**Target and starting design**

Target: Prebacteriocin, from *Schleiferilactobacillus*.

Target sequence: MNTKEKKLFQALDQAYMDPDVKKDPSLTAMIEENAEVLNASDSNDAYIHAVANLANGISQYYLTHRGVPEVLMSIYQLIKADIPEAHVDADYYRKKAEAIGLSFFPVIFH

Starting binder, a minibinder: PSMREALERVKRAVGDEEEYRREARRALELVEERVGELDEEEAARVRRHAEEVERLLRDAPGGSQVRKALIISYLKGIAAILER

Predicted starting complex, target first:
Amino acid sequence: MNTKEKKLFQALDQAYMDPDVKKDPSLTAMIEENAEVLNASDSNDAYIHAVANLANGISQYYLTHRGVPEVLMSIYQLIKADIPEAHVDADYYRKKAEAIGLSFFPVIFH
Amino acid sequence: PSMREALERVKRAVGDEEEYRREARRALELVEERVGELDEEEAARVRRHAEEVERLLRDAPGGSQVRKALIISYLKGIAAILER
């Protein structure tokens, strides 16, 4: 693993042990899947793939549960500068809700 | 020696990092002894899983719970192929 992958893997490992994460199989699965991606390859592509997956997974969880465990928010902050342009919309919506002084996260129909 | 017995030894060793790693390496040795029993497609799947276990063992810092979960998951996949 390169330096960025190592930092992200360590953050995933810490989040894996968090009680709020352990209660939720969807969160433990998200962590396991992305830890596997980072472990399988040293490539920048593997890092960006994991970043994109985590950004999407954390954002979708936040939208559906009106929040996310603090350790996952910390992971989002760790990776946000590296989120591919196609996944930037979740950060935009969070900032927009904060700017209007509301805790609402838009409900997205899928 | 069965892969299911090897997997059980790995699971029992999760509390001791050196024992865990030793038992995981012993499981990999058993895989190498038995992969020849499989057809080409199954052997390729087993070898890919074994390679990931070896990578996880090389890249320790020790004590990672997510790394132990991944090793056990890969070994379960191998056992399912070799024992059925």

All structures and outcomes here were computed, not measured, so every statement about binding is a prediction drawn from models.

### E52N/V66L

Variant E52N/V66L behaved as a much improved binder in the predictions, and it became the working design. On helix 3, E52 had rested against the target's A40; N52 instead formed a backbone H-bond to the target's N39. On helix 4, V66 had touched F9, D13, Y16 and E32 of the target. L66 kept all four and added L12, I31 and A35, though its backbone H-bond to D13 was lost. The larger hydrophobic side chain probably filled this mostly greasy patch better, but the two substitutions were not separated.

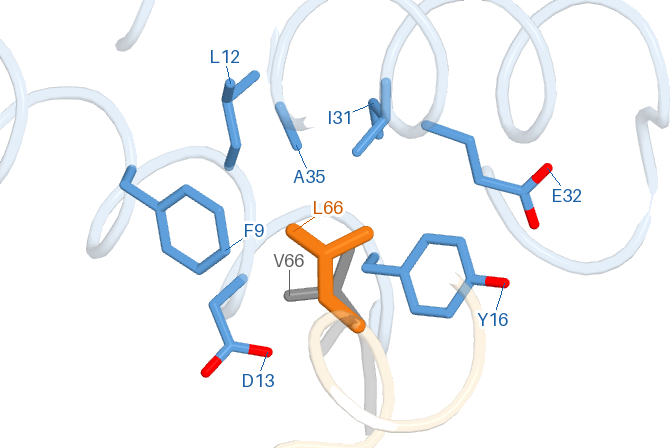
Close-up of V66L, with the old side chain in gray, the new one in orange and the target's F9, L12, D13, Y16, I31, E32 and A35 in blue; the old binder is laid onto the new pose. Each close-up shows one of several predicted models, with close polar atoms joined by dashes; the description keeps to bonds found in a majority of the models.

### L56I/L70M

Given L56I/L70M, the variant was expected to fall short of the working design in binding the target, so it was not carried forward. I56, on helix 3, still lay against the target's N39, as L56 had. On helix 4, L70 had contacted the target's F9, E32, A35 and E36; M70 kept F9, A35 and E36 but exchanged E32 for N39. The contacts changed little, and this pair alone could not show which substitution cost more.

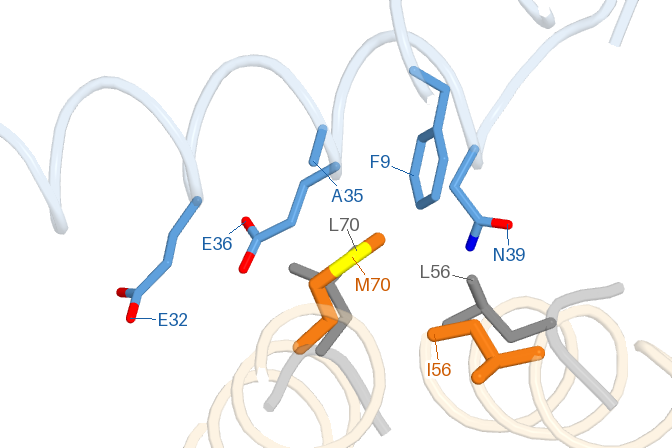
Close-up of L56I and L70M, with the target's F9, E32, A35, E36 and N39.

### R55Q

R55Q seemed to diminish affinity by a large margin in the predictions, and the working design stood. R55 sits on helix 3, where its side chain made an H-bond to the backbone of the target's A40. Q55 lost that bond and only grazed the target's M1 and N39. Glutamine is polar but shorter and uncharged, which may be why it could not replace the arginine here.

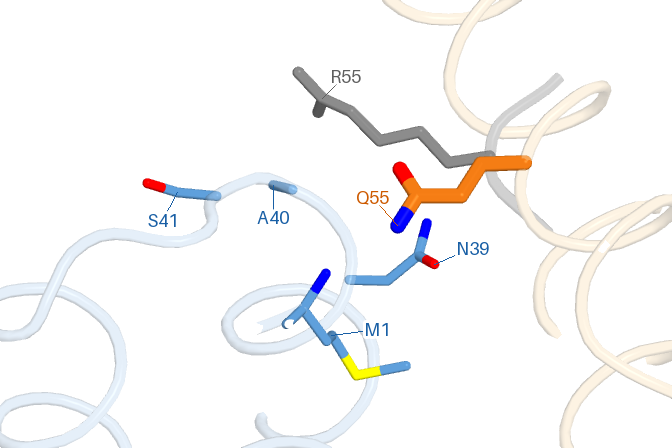
Close-up of R55Q, with the target's M1, N39, A40 and S41.

### L56I

In the L56I variant, the modelled interaction with the target was weakened, and the substitution was dropped. Position 56 itself looked unchanged, with either side chain resting on the target's N39. The differences lay around it: N52 lost its backbone H-bond to N39, R55 lost its H-bond to the backbone of A40, and L70 no longer touched E32. Isoleucine is branched closer to the backbone than leucine, so it may have disturbed the neighbouring contacts.

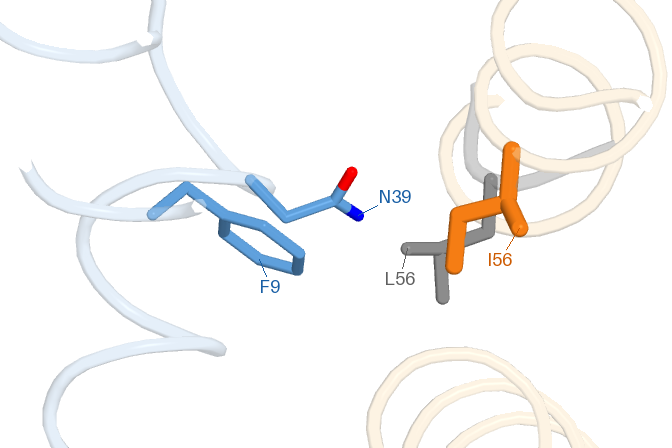
Close-up of L56I, with the target's F9 and N39.

### D39G/L66I

Variant D39G/L66I behaved as a compromised binder in the predictions, leaving the working design in place. D39 is in a loop and had no steady contact with the target, before or after. On helix 4, I66 kept the target's F9, D13, Y16, E32 and A35 but lost L12 and I31. The backbones of residues 65 and 66 both gained H-bonds to D13. One reading is that those bonds did not make up for the lost hydrophobic contact, although a contribution from D39G cannot be excluded.

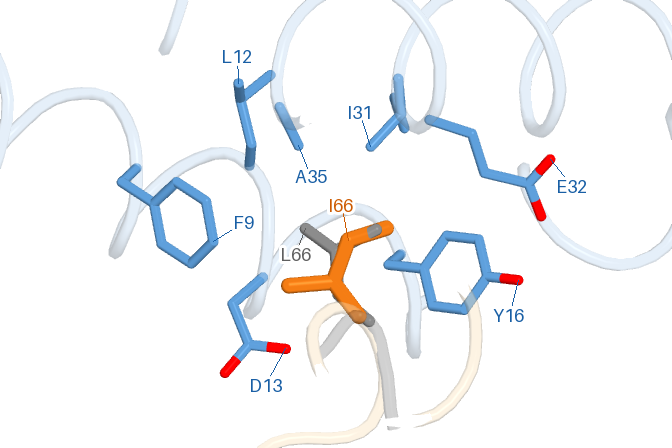
Close-up of L66I, with the target's F9, L12, D13, Y16, I31, E32 and A35.

### D16E/R55K

Given D16E/R55K, the variant was expected to surpass the working design in binding the target, and it replaced it. Residue 16 lies in a loop without steady target contact, and swapping one acid for another did not change that. On helix 3, R55 had made an H-bond to the backbone of the target's A40, while K55 made only light contact with N39 and A40 in this model. Both substitutions kept the charge of the original residue, but the contacts do not explain the gain, nor which substitution brought it.

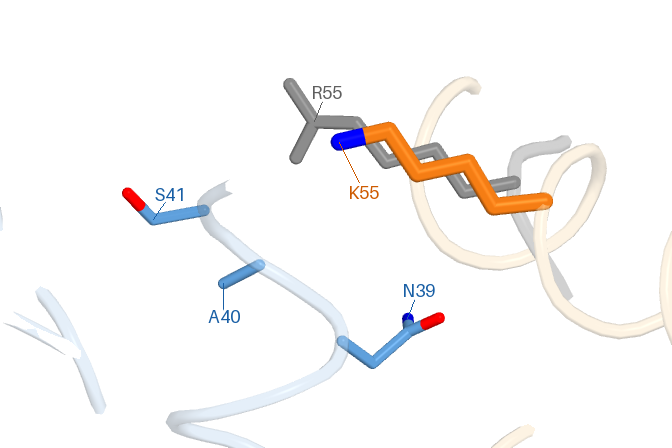
Close-up of R55K, with the target's N39, A40 and S41.

### A60S

A60S seemed to leave affinity about intact in the predictions, so the working design was kept. The residue sits in the loop before helix 4, and neither the alanine nor the serine had a steady contact with the target. A small polar group added away from the modelled interface would be expected to matter little.

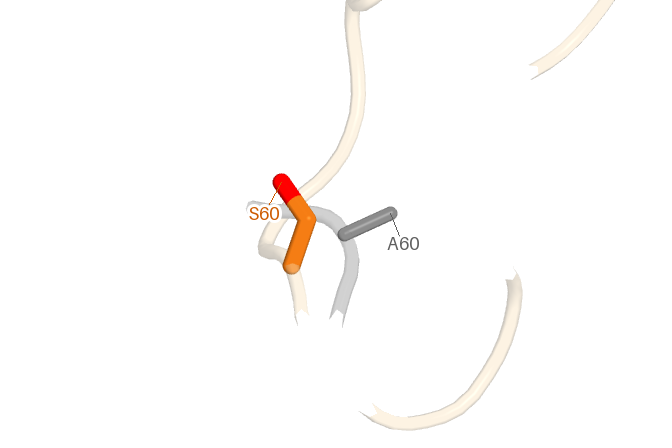
Close-up of A60S, with no target residue close enough to be drawn.

### R67Q/L70I

In the R67Q/L70I variant, the modelled interaction with the target was weakened, and neither substitution was retained. Both positions are on helix 4. R67 had lain against the target's F9, which Q67 hardly reached. I70 held on to A35 and E36 but lost F9 and E32, and the binder's Y74 let go of E36. New contacts from the loop, D59 with M1 and K6 and A60 with F9, apparently did not compensate. The pair leaves the individual costs unresolved.

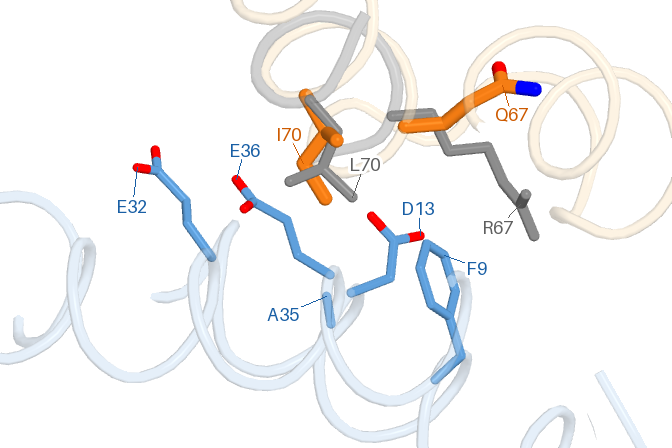
Close-up of R67Q and L70I, with the target's F9, D13, E32, A35 and E36.

### G77R

Variant G77R behaved as an improved binder in the predictions and became the new working design. G77, on helix 4, had no side chain to offer and no steady target contact. R77 formed a salt bridge with the target's E36. The likely reason for the gain is this pairing of opposite charges at a spot that had been unused.

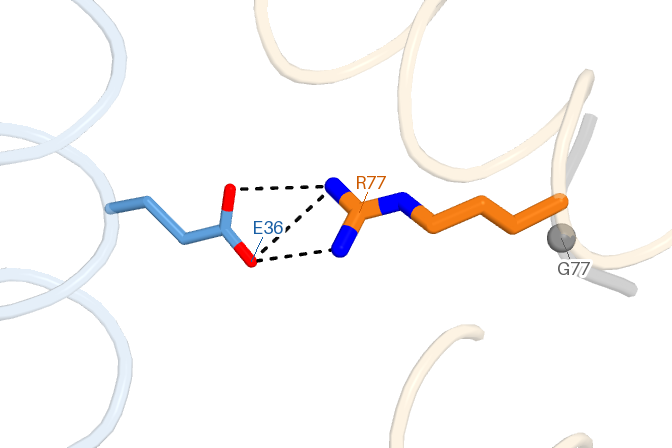
Close-up of G77R, with the target's E36.

### Y74F

Given Y74F, the variant was expected to roughly equal the working design in binding the target, so the tyrosine stayed. On helix 4, both aromatic rings lay against the target's E36. In the working design the tyrosine's hydroxyl made no H-bond to the target, so losing it probably cost little. N52 also gained an H-bond to N39, with no clear predicted benefit.

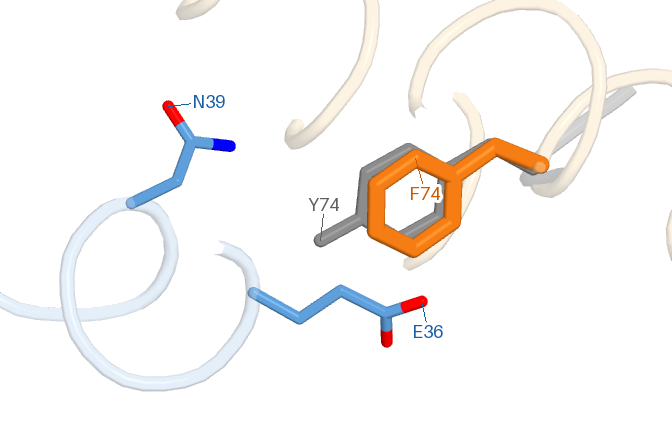
Close-up of Y74F, with the target's E36 and N39.

### Q65G/L66V

Q65G/L66V seemed to diminish affinity in the predictions, and the working design was unchanged. At the start of helix 4, Q65 had rested on the target's Y16 and M17; G65, without a side chain, left only slight contacts there. V66 kept F9, D13 and Y16 but lost L12, I31, E32 and A35. It regained a backbone H-bond to D13, and Y74 gained one to E36. Less side-chain contact at both positions is a plausible cause, with the shares unknown.

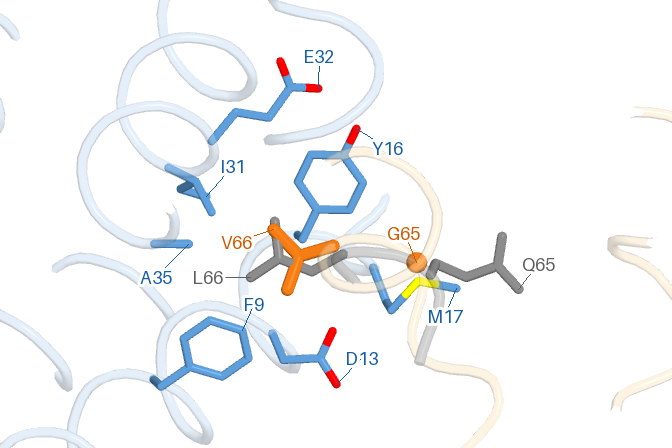
Close-up of Q65G and L66V, with the target's F9, D13, Y16, M17, I31, E32 and A35.

### S64Q

In the S64Q variant, the modelled interaction with the target was weakened, and the serine was kept. S64, in the loop leading into helix 4, had made an H-bond to the target's D13. Q64 only skimmed D13, although the backbone of L66 gained an H-bond to the same residue. Glutamine is also polar, but its greater length may have suited this close contact poorly.

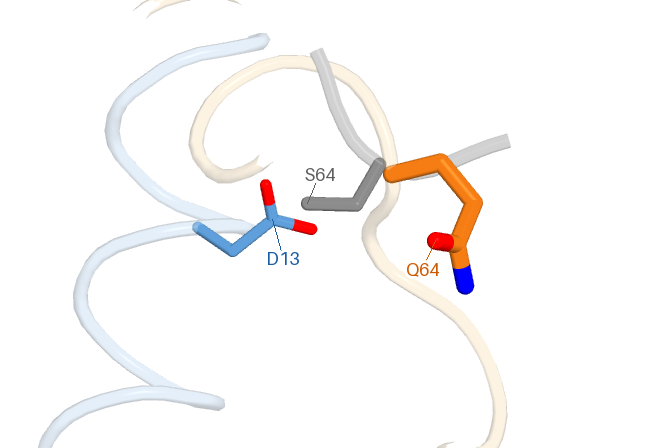
Close-up of S64Q, with the target's D13.

### L66K/L70G

Variant L66K/L70G behaved as a severely compromised binder in the predictions and was set aside. The two leucines of helix 4 had together covered the target's F9, L12, D13, Y16, I31, E32, A35 and E36. The model of this mutant was too uncertain to assign new contacts. Placing a charge at one hydrophobic position and removing the side chain at another probably undid much of the greasy contact.

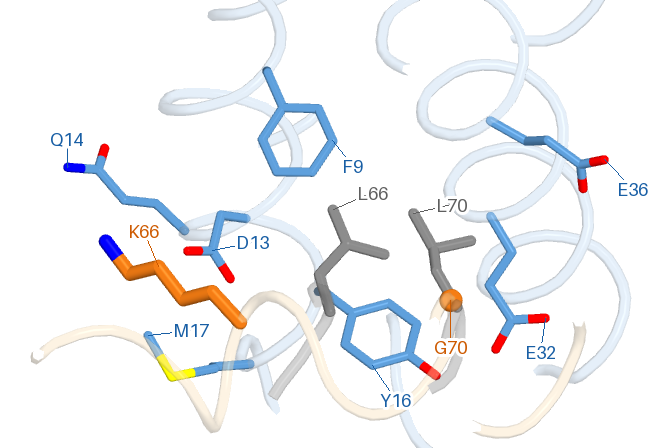
Close-up of L66K and L70G laid onto the earlier design's pose, with the target's F9, D13, Q14, Y16, M17, E32 and E36.

### R67Y/L70Q

Given R67Y/L70Q, the variant was expected to fall far short of the working design in binding the target, which therefore stood. Y67 barely met the target's F9, where R67 had rested. Q70 kept A35 and E36 and made H-bonds to the backbone of E32 and E36, but lost F9. K55 also lost its H-bond to the backbone of A40. New polar bonds may not have repaid the lost hydrophobic contact, though the two substitutions were not tested apart.

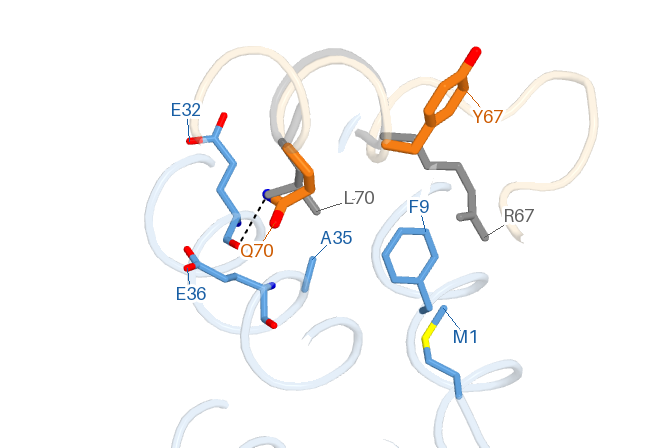
Close-up of R67Y and L70Q, with the target's M1, F9, E32, A35 and E36.

### Q65P/R77M

Q65P/R77M seemed to diminish affinity strongly in the predictions, so neither substitution was carried forward. P65 still lay against the target's Y16 and M17, as Q65 had. M77, being uncharged, lost the salt bridge with E36 and made no steady contact. That loss probably contributed, but an effect of the proline cannot be ruled out.

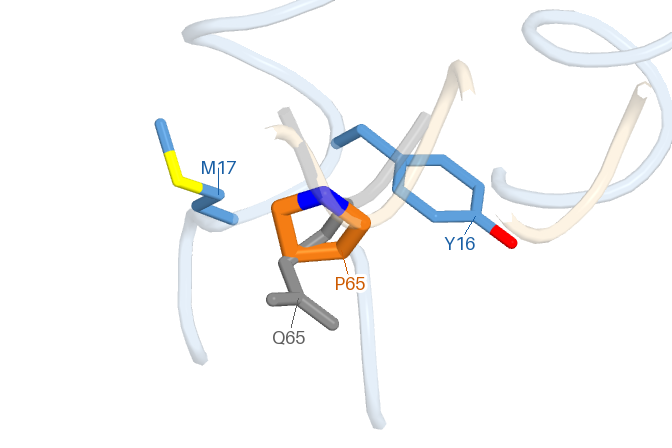
Close-up of Q65P, with the target's Y16 and M17.

### L66N/R77K

In the L66N/R77K variant, the modelled interaction with the target was greatly weakened, and the working design remained. L66 had covered a broad patch from F9 to A35 of the target, and R77 had paired with E36. The model was not reliable enough to say what N66 or K77 touched. Polar asparagine is a poor match for the hydrophobic part of that patch, a likely factor; the effect of lysine at 77 stays open.

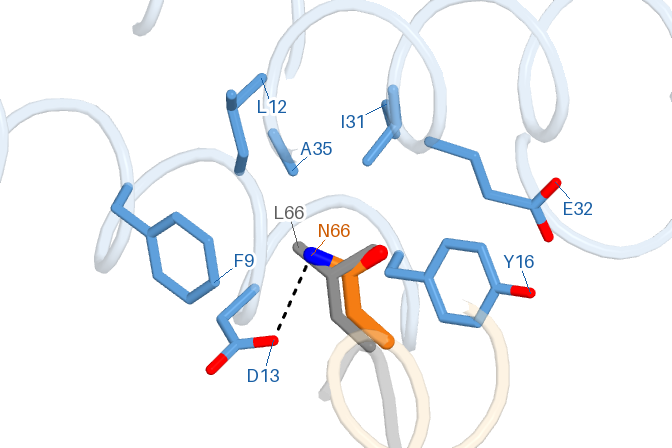
Close-up of L66N, with the target's F9, L12, D13, Y16, I31, E32 and A35.

### K55F/L70Q

Variant K55F/L70Q behaved as a severely compromised binder in the predictions and was not adopted. The binder shifted on the target. K55 had made an H-bond to the backbone of A40, whereas F55 lay against M1, K6 and Q10. Q70 kept F9, lost E32 and E36, and gained N39 and an H-bond to the backbone of A35. R67 gained a salt bridge with D13, but L56 lost N39 and Q65 lost Y16. With the whole pose moved, no single contact accounts for the result.

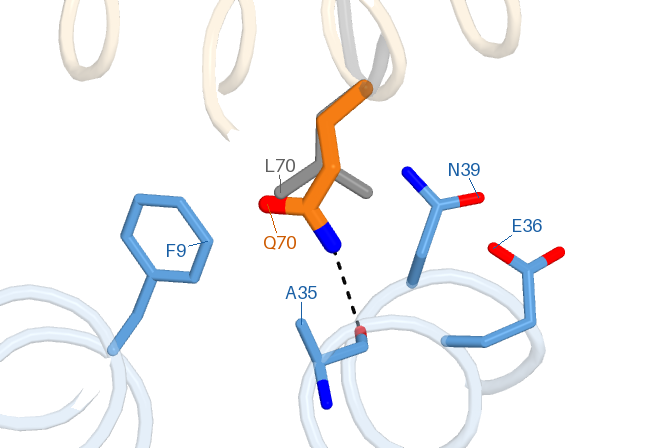
Close-up of L70Q, with the old binder laid onto the new pose and the target's F9, A35, E36 and N39.

### Final design

The best design overall was the G77R mutant, which carries E52N, V66L, D16E, R55K and G77R and was predicted to bind far better than the start.

Final binder: PSMREALERVKRAVGEEEEYRREARRALELVEERVGELDEEEAARVRRHAENVEKLLRDAPGGSQLRKALIISYLKRIAAILER

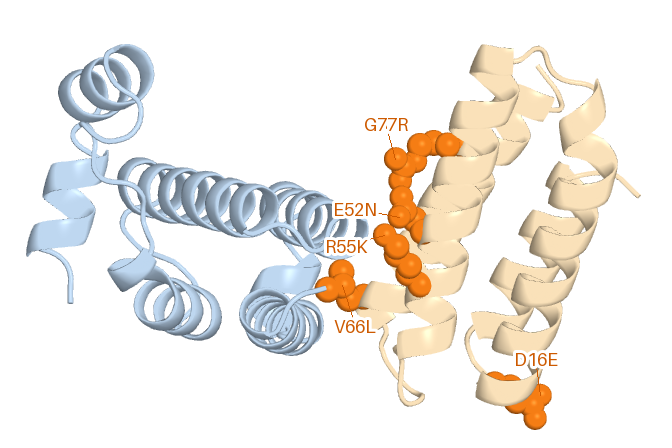
The whole final complex, with the target in pale blue, the binder in pale orange and the side chains that differ from the start as orange spheres.

### What this target wants from a binder

The predictions favor a hydrophobic core on helix 4. Leucine at 66 suits the patch around the target's F9, L12, Y16, I31 and A35: valine, isoleucine, lysine and asparagine all came with poorer predictions, though always alongside another substitution. Leucine at 70 also looks best, since methionine, isoleucine, glycine and glutamine each appeared in weaker pairs.

Around that core, polar groups need a precise fit. Position 55 favors a positive charge near A40; glutamine alone was far worse, and phenylalanine came with a shifted pose. Serine at 64 suits D13, and arginine at 77 suits E36. On helix 3, leucine at 56 is preferred to isoleucine, even though both touch N39. Asparagine at 52 arrived with V66L, so its own value is unproven.

Position 74 accepts tyrosine or phenylalanine, and position 60 tolerates serine. The main things to avoid are shrinking the leucines at 66 and 70 or making them polar, and giving up the charges at 55 and 77.